# Fitting a helical minibinder to a nitroreductase

The surface covered by this binder was a patchwork of helices, loops and a short stretch of strand on a putative NAD(P)H nitroreductase from Betaproteobacteria. All structures and binding outcomes here came from computation, not measurement.

The target sequence: MDAMTLLLSRASVGPKHLVEPGPDESQLRQMLEAALHAPDHGELVPYRFKVVSGESRRAMSRLFGEAARRAGKDAAGVALDEERALLPPVTVAVVARLDLGHPQVPAHEQWVAVGGALTNFLNAAHALGFGGKMLSGAKVRDPGLVAAFCEPGETLVGWIALGTPARAGKPRPARSGAALALTAWQPPEADSPAAR

The 80-residue starting binder: LQEAFDALEEYLQNYENQQKAIRVIRELLEERAGEFSPKQVHFLKQILQDLEAGEADGAIDYAEDKLEEAAMLWAFLQAQ

A model of the two together, with the target as the first chain:
């Protein structure tokens, strides 16, 4: 598969359609190597990937259930969240580790590095034949999940579910307004209010 | 049925559509619950819980196993 086809064909595969085998340690390292190629001013590596597999998946399942209860889900909803946590063979927690006091690299550039790294991670998973999906939602703000997945100074971004896809991901249709995301820049004129 | 679910899945990718779905489901459960079977009420409650938690992906995965209920929800969303 050529690189452009890879980038254009990657589509999320929900956890219920991710089966064994998940990526092994060598394949996860390749995904990390791809992530490290994302633009990263100062080479700060302002992120961590934390792998959940095997027995650790049961601990994550209990934590997801506790988070669902704190979010106000009823017993059936809590049980469903516990079950969902066990569906993918591998889950990778994604955390940001920003240096907000950095003398040269502002926080927004560090977030760009986080977003680039996570995207490269997903594209590398796709190149290796895995399906994946980035998961977030209210859980990333749950105090129990934050405490379990984050060290001091880390921000929980979410989780990447990974496995062998039991079905192809579904490509997204064209988004309205997407043409406005690429435009010709017009320089400001002298004495315009924007130049002040 | 699959076509209705595919449409619902696409619809729920968008945040504004998720918020509209929350409003519609709340109204159905609060004002029209008697028009639904227990299975349909349970489906609507589960979708609502996932959407309110910012977990549209979970809602979509759940709906995929419940194609008749998903088609029902999609019909109400189209009526908006």
């Amino acid at each position: 598969m050529d690189a452009m086809t890879l980038l254009l064909s990657r589509a999320s595969v929900g956890p219920k359609h991710l089966v064994e085998p998940g990526p092994d340690e060598s394949q996860l390292r390749q995904m990390l190597e791809a992530a490290l190629h994302a633009p990263d001013h100062g080479e700060l590596v302002p992120y961590r990937f934390k792998v959940v597999s095997g027995e650790s998946r049961r601990a994550m399942s209990r934590l997801f259930g506790e988070a669902a209860r704190r979010a106000g889900k009823d017993a059936a909803g809590v049980a469903l969240d516990e079950e969902r946590a066990l569906l993918p063979p591998v889950t990778v927690a994604v955390v940001a580790r920003l240096d907000l006091g950095h003398p040269q690299v502002p926080a927004h550039e560090q977030w760009v590095a986080v977003g680039g790294a996570l995207t490269n991670f997903l594209n590398a998973a796709h190149a290796l034949g895995f399906g994946g999906k980035m998961l977030s939602g209210a859980k990333v703000r749950d105090p129990g999940l934050v405490a379990a997945f984050c060290e001091p100074g880390e921000t929980l971004v979410g989780w990447i579910a990974l496995g062998t896809p039991a079905r192809a991901g579904k490509p997204r249709p064209a988004r309205s307004g997407a043409a406005l995301a690429l435009t010709a820049w017009q320089p400001p004129e002298a004495d315009s209010p924007a130049a002040r | 049925l699959q076509e209705a679910f595919d449409a619902l899945e696409e619809y729920l990718q968008n945040y504004e559509n998720q918020q509209k779905a929350i409003r519609v489901i709340r109204e159905l459960l609060e004002e029209r619950a008697g028009e639904f079977s227990p299975k349909q009420v349970h489906f609507l409650k589960q979708i609502l819980q996932d959407l309110e938690a910012g977990e549209a992906d979970g809602a979509i995965d759940y709906a995929e196993d419940k194609l008749e209920e998903a088609a029902m929800l999609w019909a109400f969303l189209q009526a908006q």

Binder helix 1 lay near target K170 and P173, helix 3 ran along target K73 to R84, and helix 4 reached target K16, K133 and R167. Each mutant was made from the running best, initially the starting binder, and compared with it.

## A53->K + E64->D

Binder A53 shared a backbone hydrogen bond with target A138. Binder E64 lay against target K16, formed salt bridges with K16 and R167, and hydrogen-bonded to H17. Substituting both was predicted to diminish binding.

K53 added contact with target A71, while D64 kept the polar contacts but lost the packing. Aspartate's shorter reach may have mattered, or the added lysine may have suited this basic surface poorly.

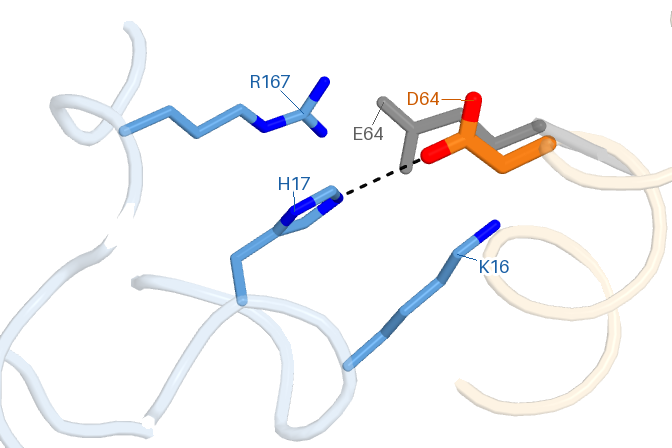
E64->D, with the old side chain gray, the new one orange, and target K16, H17 and R167 blue. These views use one predicted model apiece and draw its polar contacts as dashes; only those that persist from model to model count as bonds in the text.

## E10->R + E64->A

This mutant changed binder E10, which rested on target P173, and revisited E64 beside target K16, H17 and R167. Predicted affinity decreased.

R10 still rested on the proline, but A64 only grazed target K16. Losing the carboxylate, with its salt bridges and hydrogen bond, was the likelier cause.

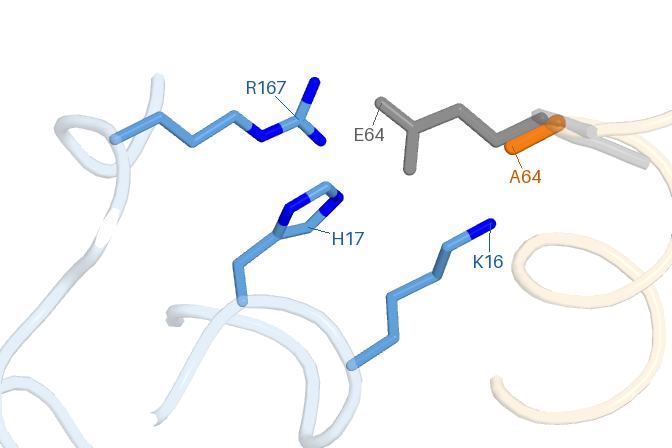
E64->A beside target K16, H17 and R167.

## E55->D + D65->N

Binder loop residue E55 paired with target K73 and K139, and binder D65 with target K16. These substitutions lowered predicted affinity.

D55 kept its partners, whereas neutral N65 offered only a hydrogen bond. Binder D50 also lost its salt bridge to target R84. Weaker charge pairing plausibly contributed.

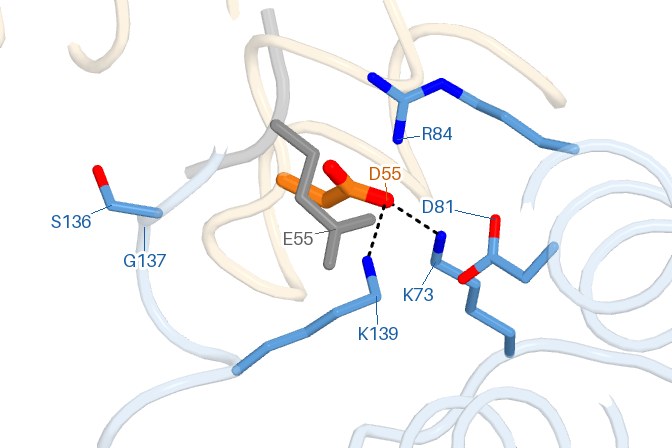
E55->D among target K73, D81, R84 and K139.

## Q49->N + E55->D

Binder Q49 leaned on target K73 and hydrogen-bonded to the D74 backbone, while binder E55 bridged target K73 and K139. Shortening both side chains was expected to diminish binding.

N49 scarcely reached its partners, although D55 kept its bridges and added target R84. Lost reach at position 49 seemed the simpler explanation, but D55 could have shared the blame.

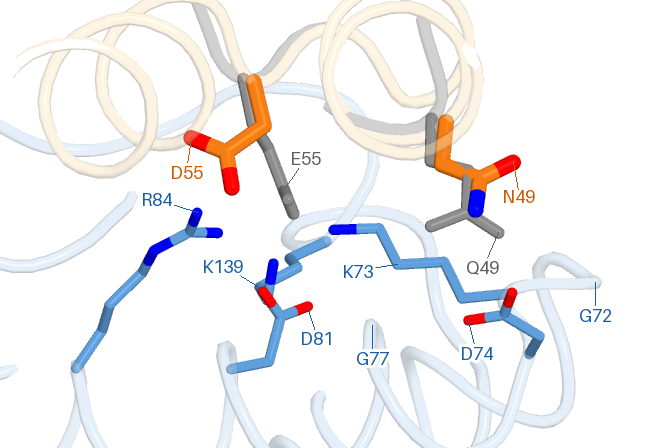
Q49->N + E55->D near target K73, D74, R84 and K139.

## E55->W + G58->D

Here binder E55, partner of target K73 and K139, changed along with G58, whose backbone hydrogen-bonded to target R84. Computed affinity fell.

W55 spread over a patch including target A67, A68 and A138, but gave up the salt bridges. D58 paired with target R84 and K139 while sitting near the negative D81. The new contacts apparently could not offset the displaced charge.

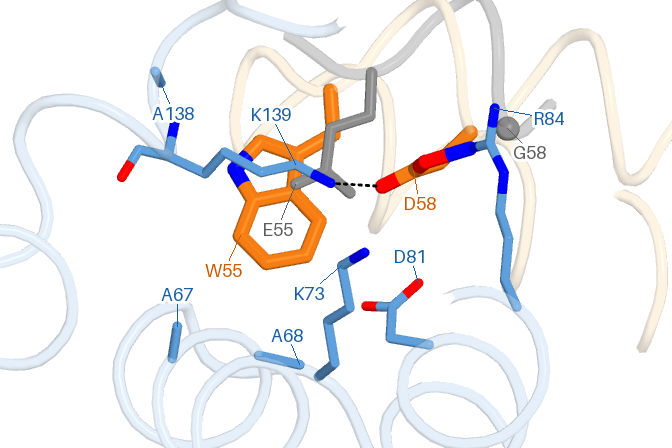
E55->W + G58->D with target A67, A68, K73, D81, R84 and K139.

## E10->A + A53->I

Binder E10 touched target P173, and binder A53 met target A138 backbone to backbone. With both replaced, predicted affinity stayed about the same, and the mutant was not kept.

A10 made no lasting contact, while I53 nestled against target A71, K73 and A138. Gain and loss may have cancelled, or neither mattered much.

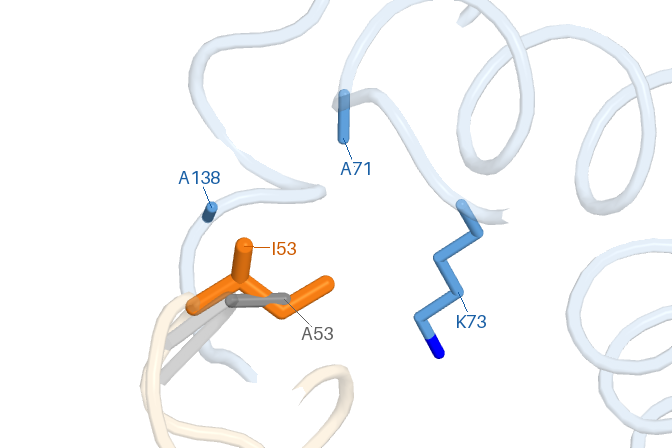
A53->I beside target A71, K73 and A138.

## E9->W + A59->M

Binder E9 formed a salt bridge with target K170, and binder A59 just brushed target R84. This pair left predicted binding essentially unchanged and was set aside.

W9 lay against the lysine, and M59 remained marginal. That salt bridge seemed dispensable, at least with packing in its place.

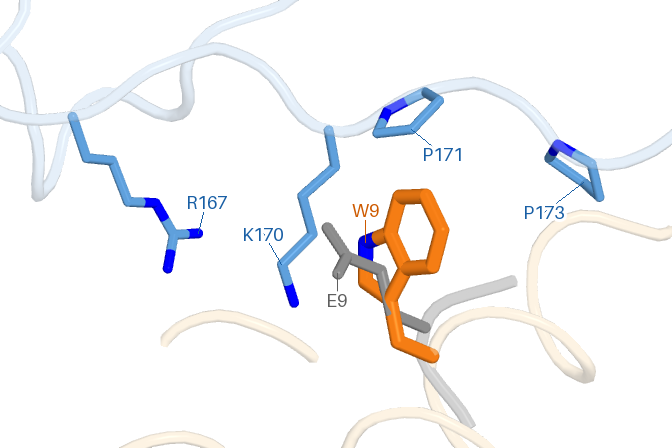
E9->W near target R167, K170, P171 and P173.

## D50->E + Y62->H

Binder D50 bridged target K73 and R84, close to D81, and binder Y62 covered target L80. The mutant was predicted to bind more weakly.

E50 preserved the bridges, but H62 had no stable contact. Binder Q46 also left target L80, and binder G58 lost its hydrogen bond to target R84. A smaller, more polar ring may have loosened this region.

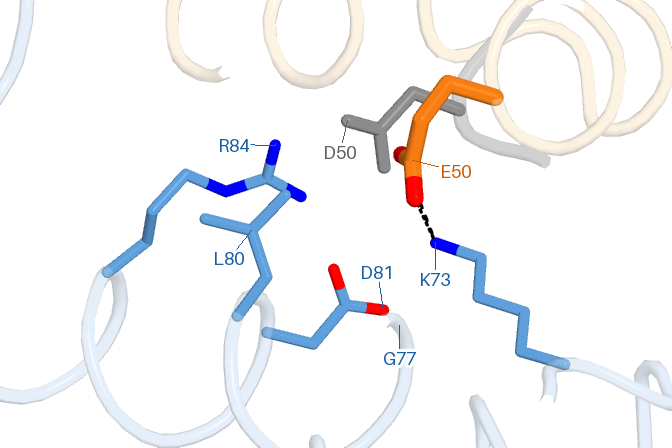
D50->E among target K73, L80, D81 and R84.

## Q49->R + E55->Y

Binder Q49 and E55 both contacted target K73, and also reached target D74 and K139, respectively. Predicted affinity decreased sharply.

The mutant could not be placed reliably on the target, so its contacts were unknown. Adding a positive charge and removing a negative one beside the same lysine was a possible cause.

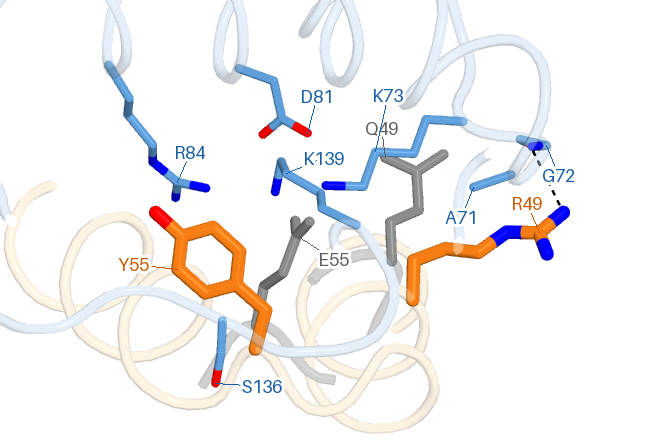
Q49->R + E55->Y near target K73, D81, R84 and K139.

## H42->N + D50->E

Binder H42 skimmed target A76, while binder D50 held target K73 and R84. Modelled affinity hardly moved, so the running best stood.

N42 had no steady partner, and E50 again kept both bridges. This pointed toward Y62->H as the earlier liability, though binder Y62 lost its packing on target L80 here without an overall cost. New salt bridges from binder D61 to target K16 and R84 may have compensated.

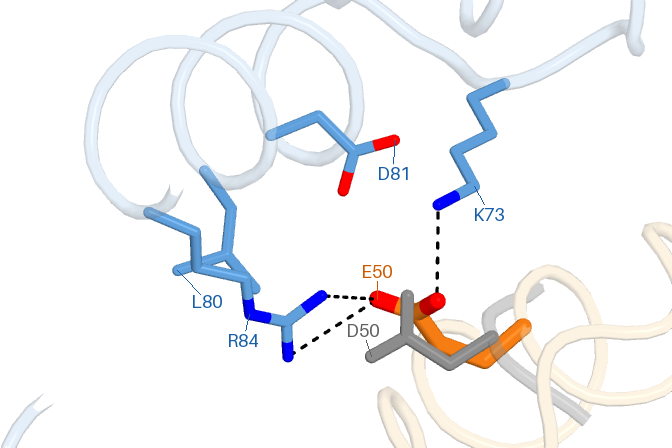
D50->E with target K73, L80, D81 and R84.

## Q49->S + D57->E

Binder Q49 engaged target K73 and D74, and binder D57 lay against target K133 in a salt bridge. Together the substitutions were predicted to diminish binding.

E57 reproduced the aspartate's contacts, whereas S49 barely reached target K73 and lost the hydrogen bond. Like asparagine, serine was probably too short.

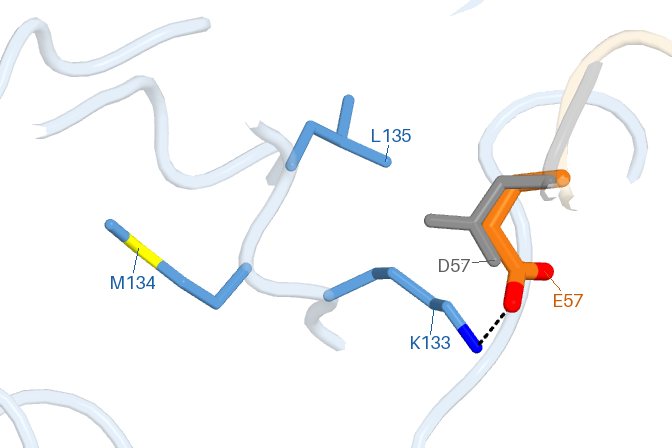
D57->E beside target K133, M134 and L135.

## Q49->Y + G54->S

Binder Q49, against target K73 and D74, now changed with loop residue G54, which grazed target G137. A large drop in predicted affinity followed.

No trustworthy bound arrangement emerged. Tyrosine may have been too bulky, or the loop may have needed glycine's backbone freedom.

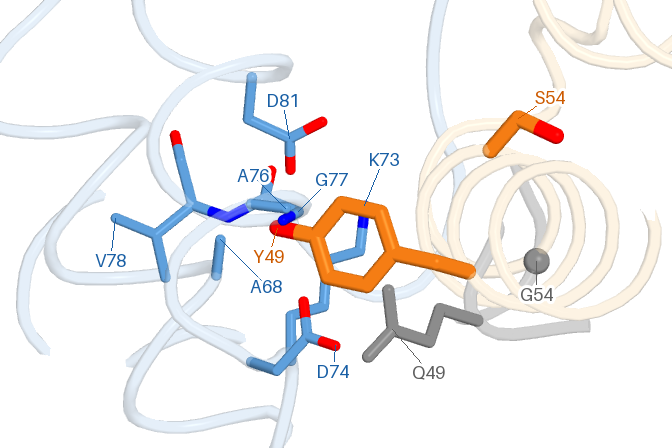
Q49->Y + G54->S, overlaid on the earlier design's pose, near target K73, D74, G77 and D81.

## F5->Y + G58->F

Binder F5 had no regular target contact, and binder G58 offered target R84 only a backbone hydrogen bond. These substitutions were predicted to boost binding, and the mutant became the running best.

F58 kept that bond and added packing against the arginine, while binder Q46 gained a hydrogen bond to target D74. Y5 remained unengaged. Aromatic rings suit arginine's flat guanidinium group and aliphatic stem, and unlike aspartate they bring no charge near target D81. F58 was therefore the likelier contributor, though it was never tested alone.

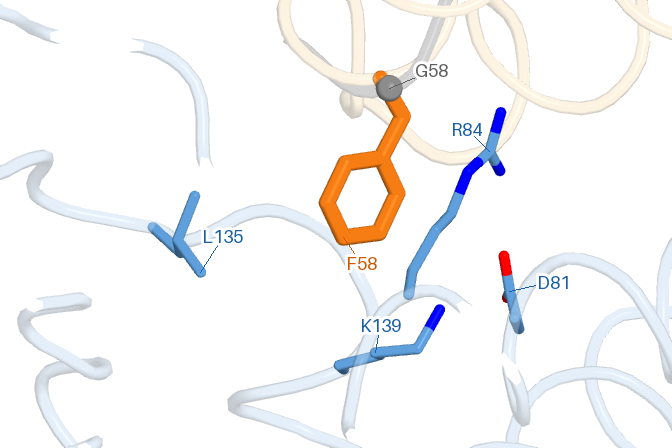
G58->F among target D81, R84, L135 and K139.

## E27->R + W74->R

Neither E27 on binder helix 2 nor W74 on helix 5 consistently touched the target. Predicted affinity held level, and the substitutions were not carried forward.

Neither arginine found a target partner. Binder Q46 lost its hydrogen bond to target D74, apparently at little cost.

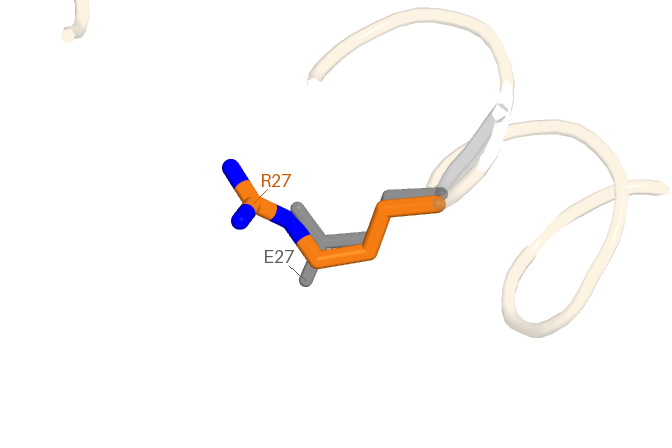
E27->R, with no target residue close enough to draw.

## K66->H + M72->K

Binder K66, in a loop, and M72, on helix 5, also lacked steady target contacts. Predicted affinity increased, making this mutant the running best.

Neither new residue engaged the target, so the contacts did not explain the gain. An effect on the binder's own fold was one possibility.

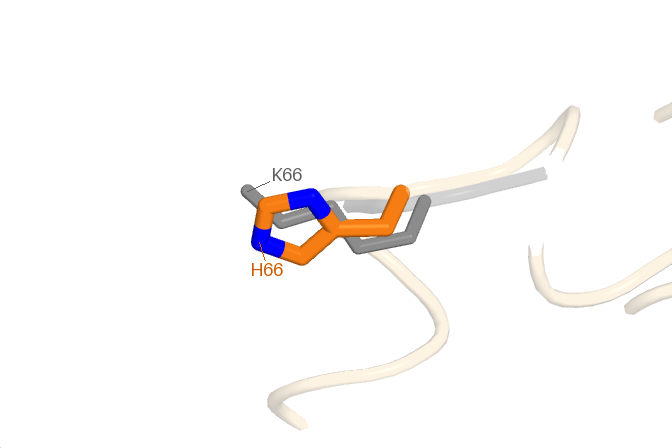
K66->H, with no target residue near enough to show.

## The final design and what the target favored

The best design carried F5->Y + G58->F + K66->H + M72->K. It had a confidently modelled interface and far higher predicted affinity than the start.

Its sequence: LQEAYDALEEYLQNYENQQKAIRVIRELLEERAGEFSPKQVHFLKQILQDLEAGEADFAIDYAEDHLEEAAKLWAFLQAQ

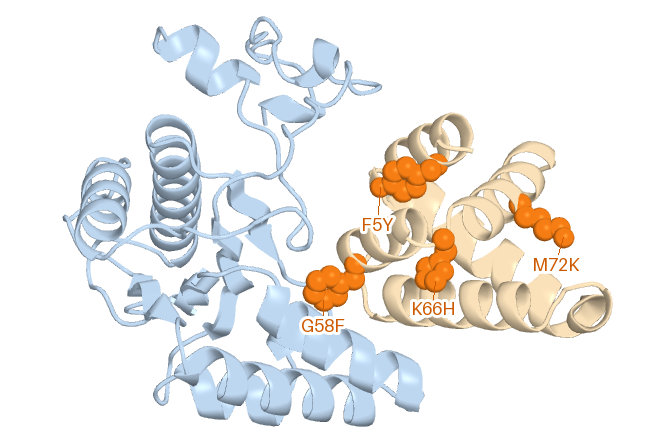
The final complex, with the target pale blue, the binder pale orange, and side chains that differ from the start as orange spheres.

The predictions favored an acidic binder face against this basic surface. Binder D50 and E55 paired with target K73, R84 and K139, binder D57 with target K133, and binder E64 and D65 with the target's K16 region. Binder D6 added a bridge to target K170. Among these charges, the preferred design had glutamines at 46 and 49 reaching target D74, and aromatic rings at 58 and 62 against target R84 and L80.

Because substitutions came in pairs, lessons about single positions remained inferences. Still, every mutant that replaced binder Q49, E55 or E64 lost predicted affinity, even with a close chemical relative. The predictions thus favored keeping those side chains at full length, avoiding trades of central acids for bulk, and adding aromatic packing where it sacrificed no existing bond.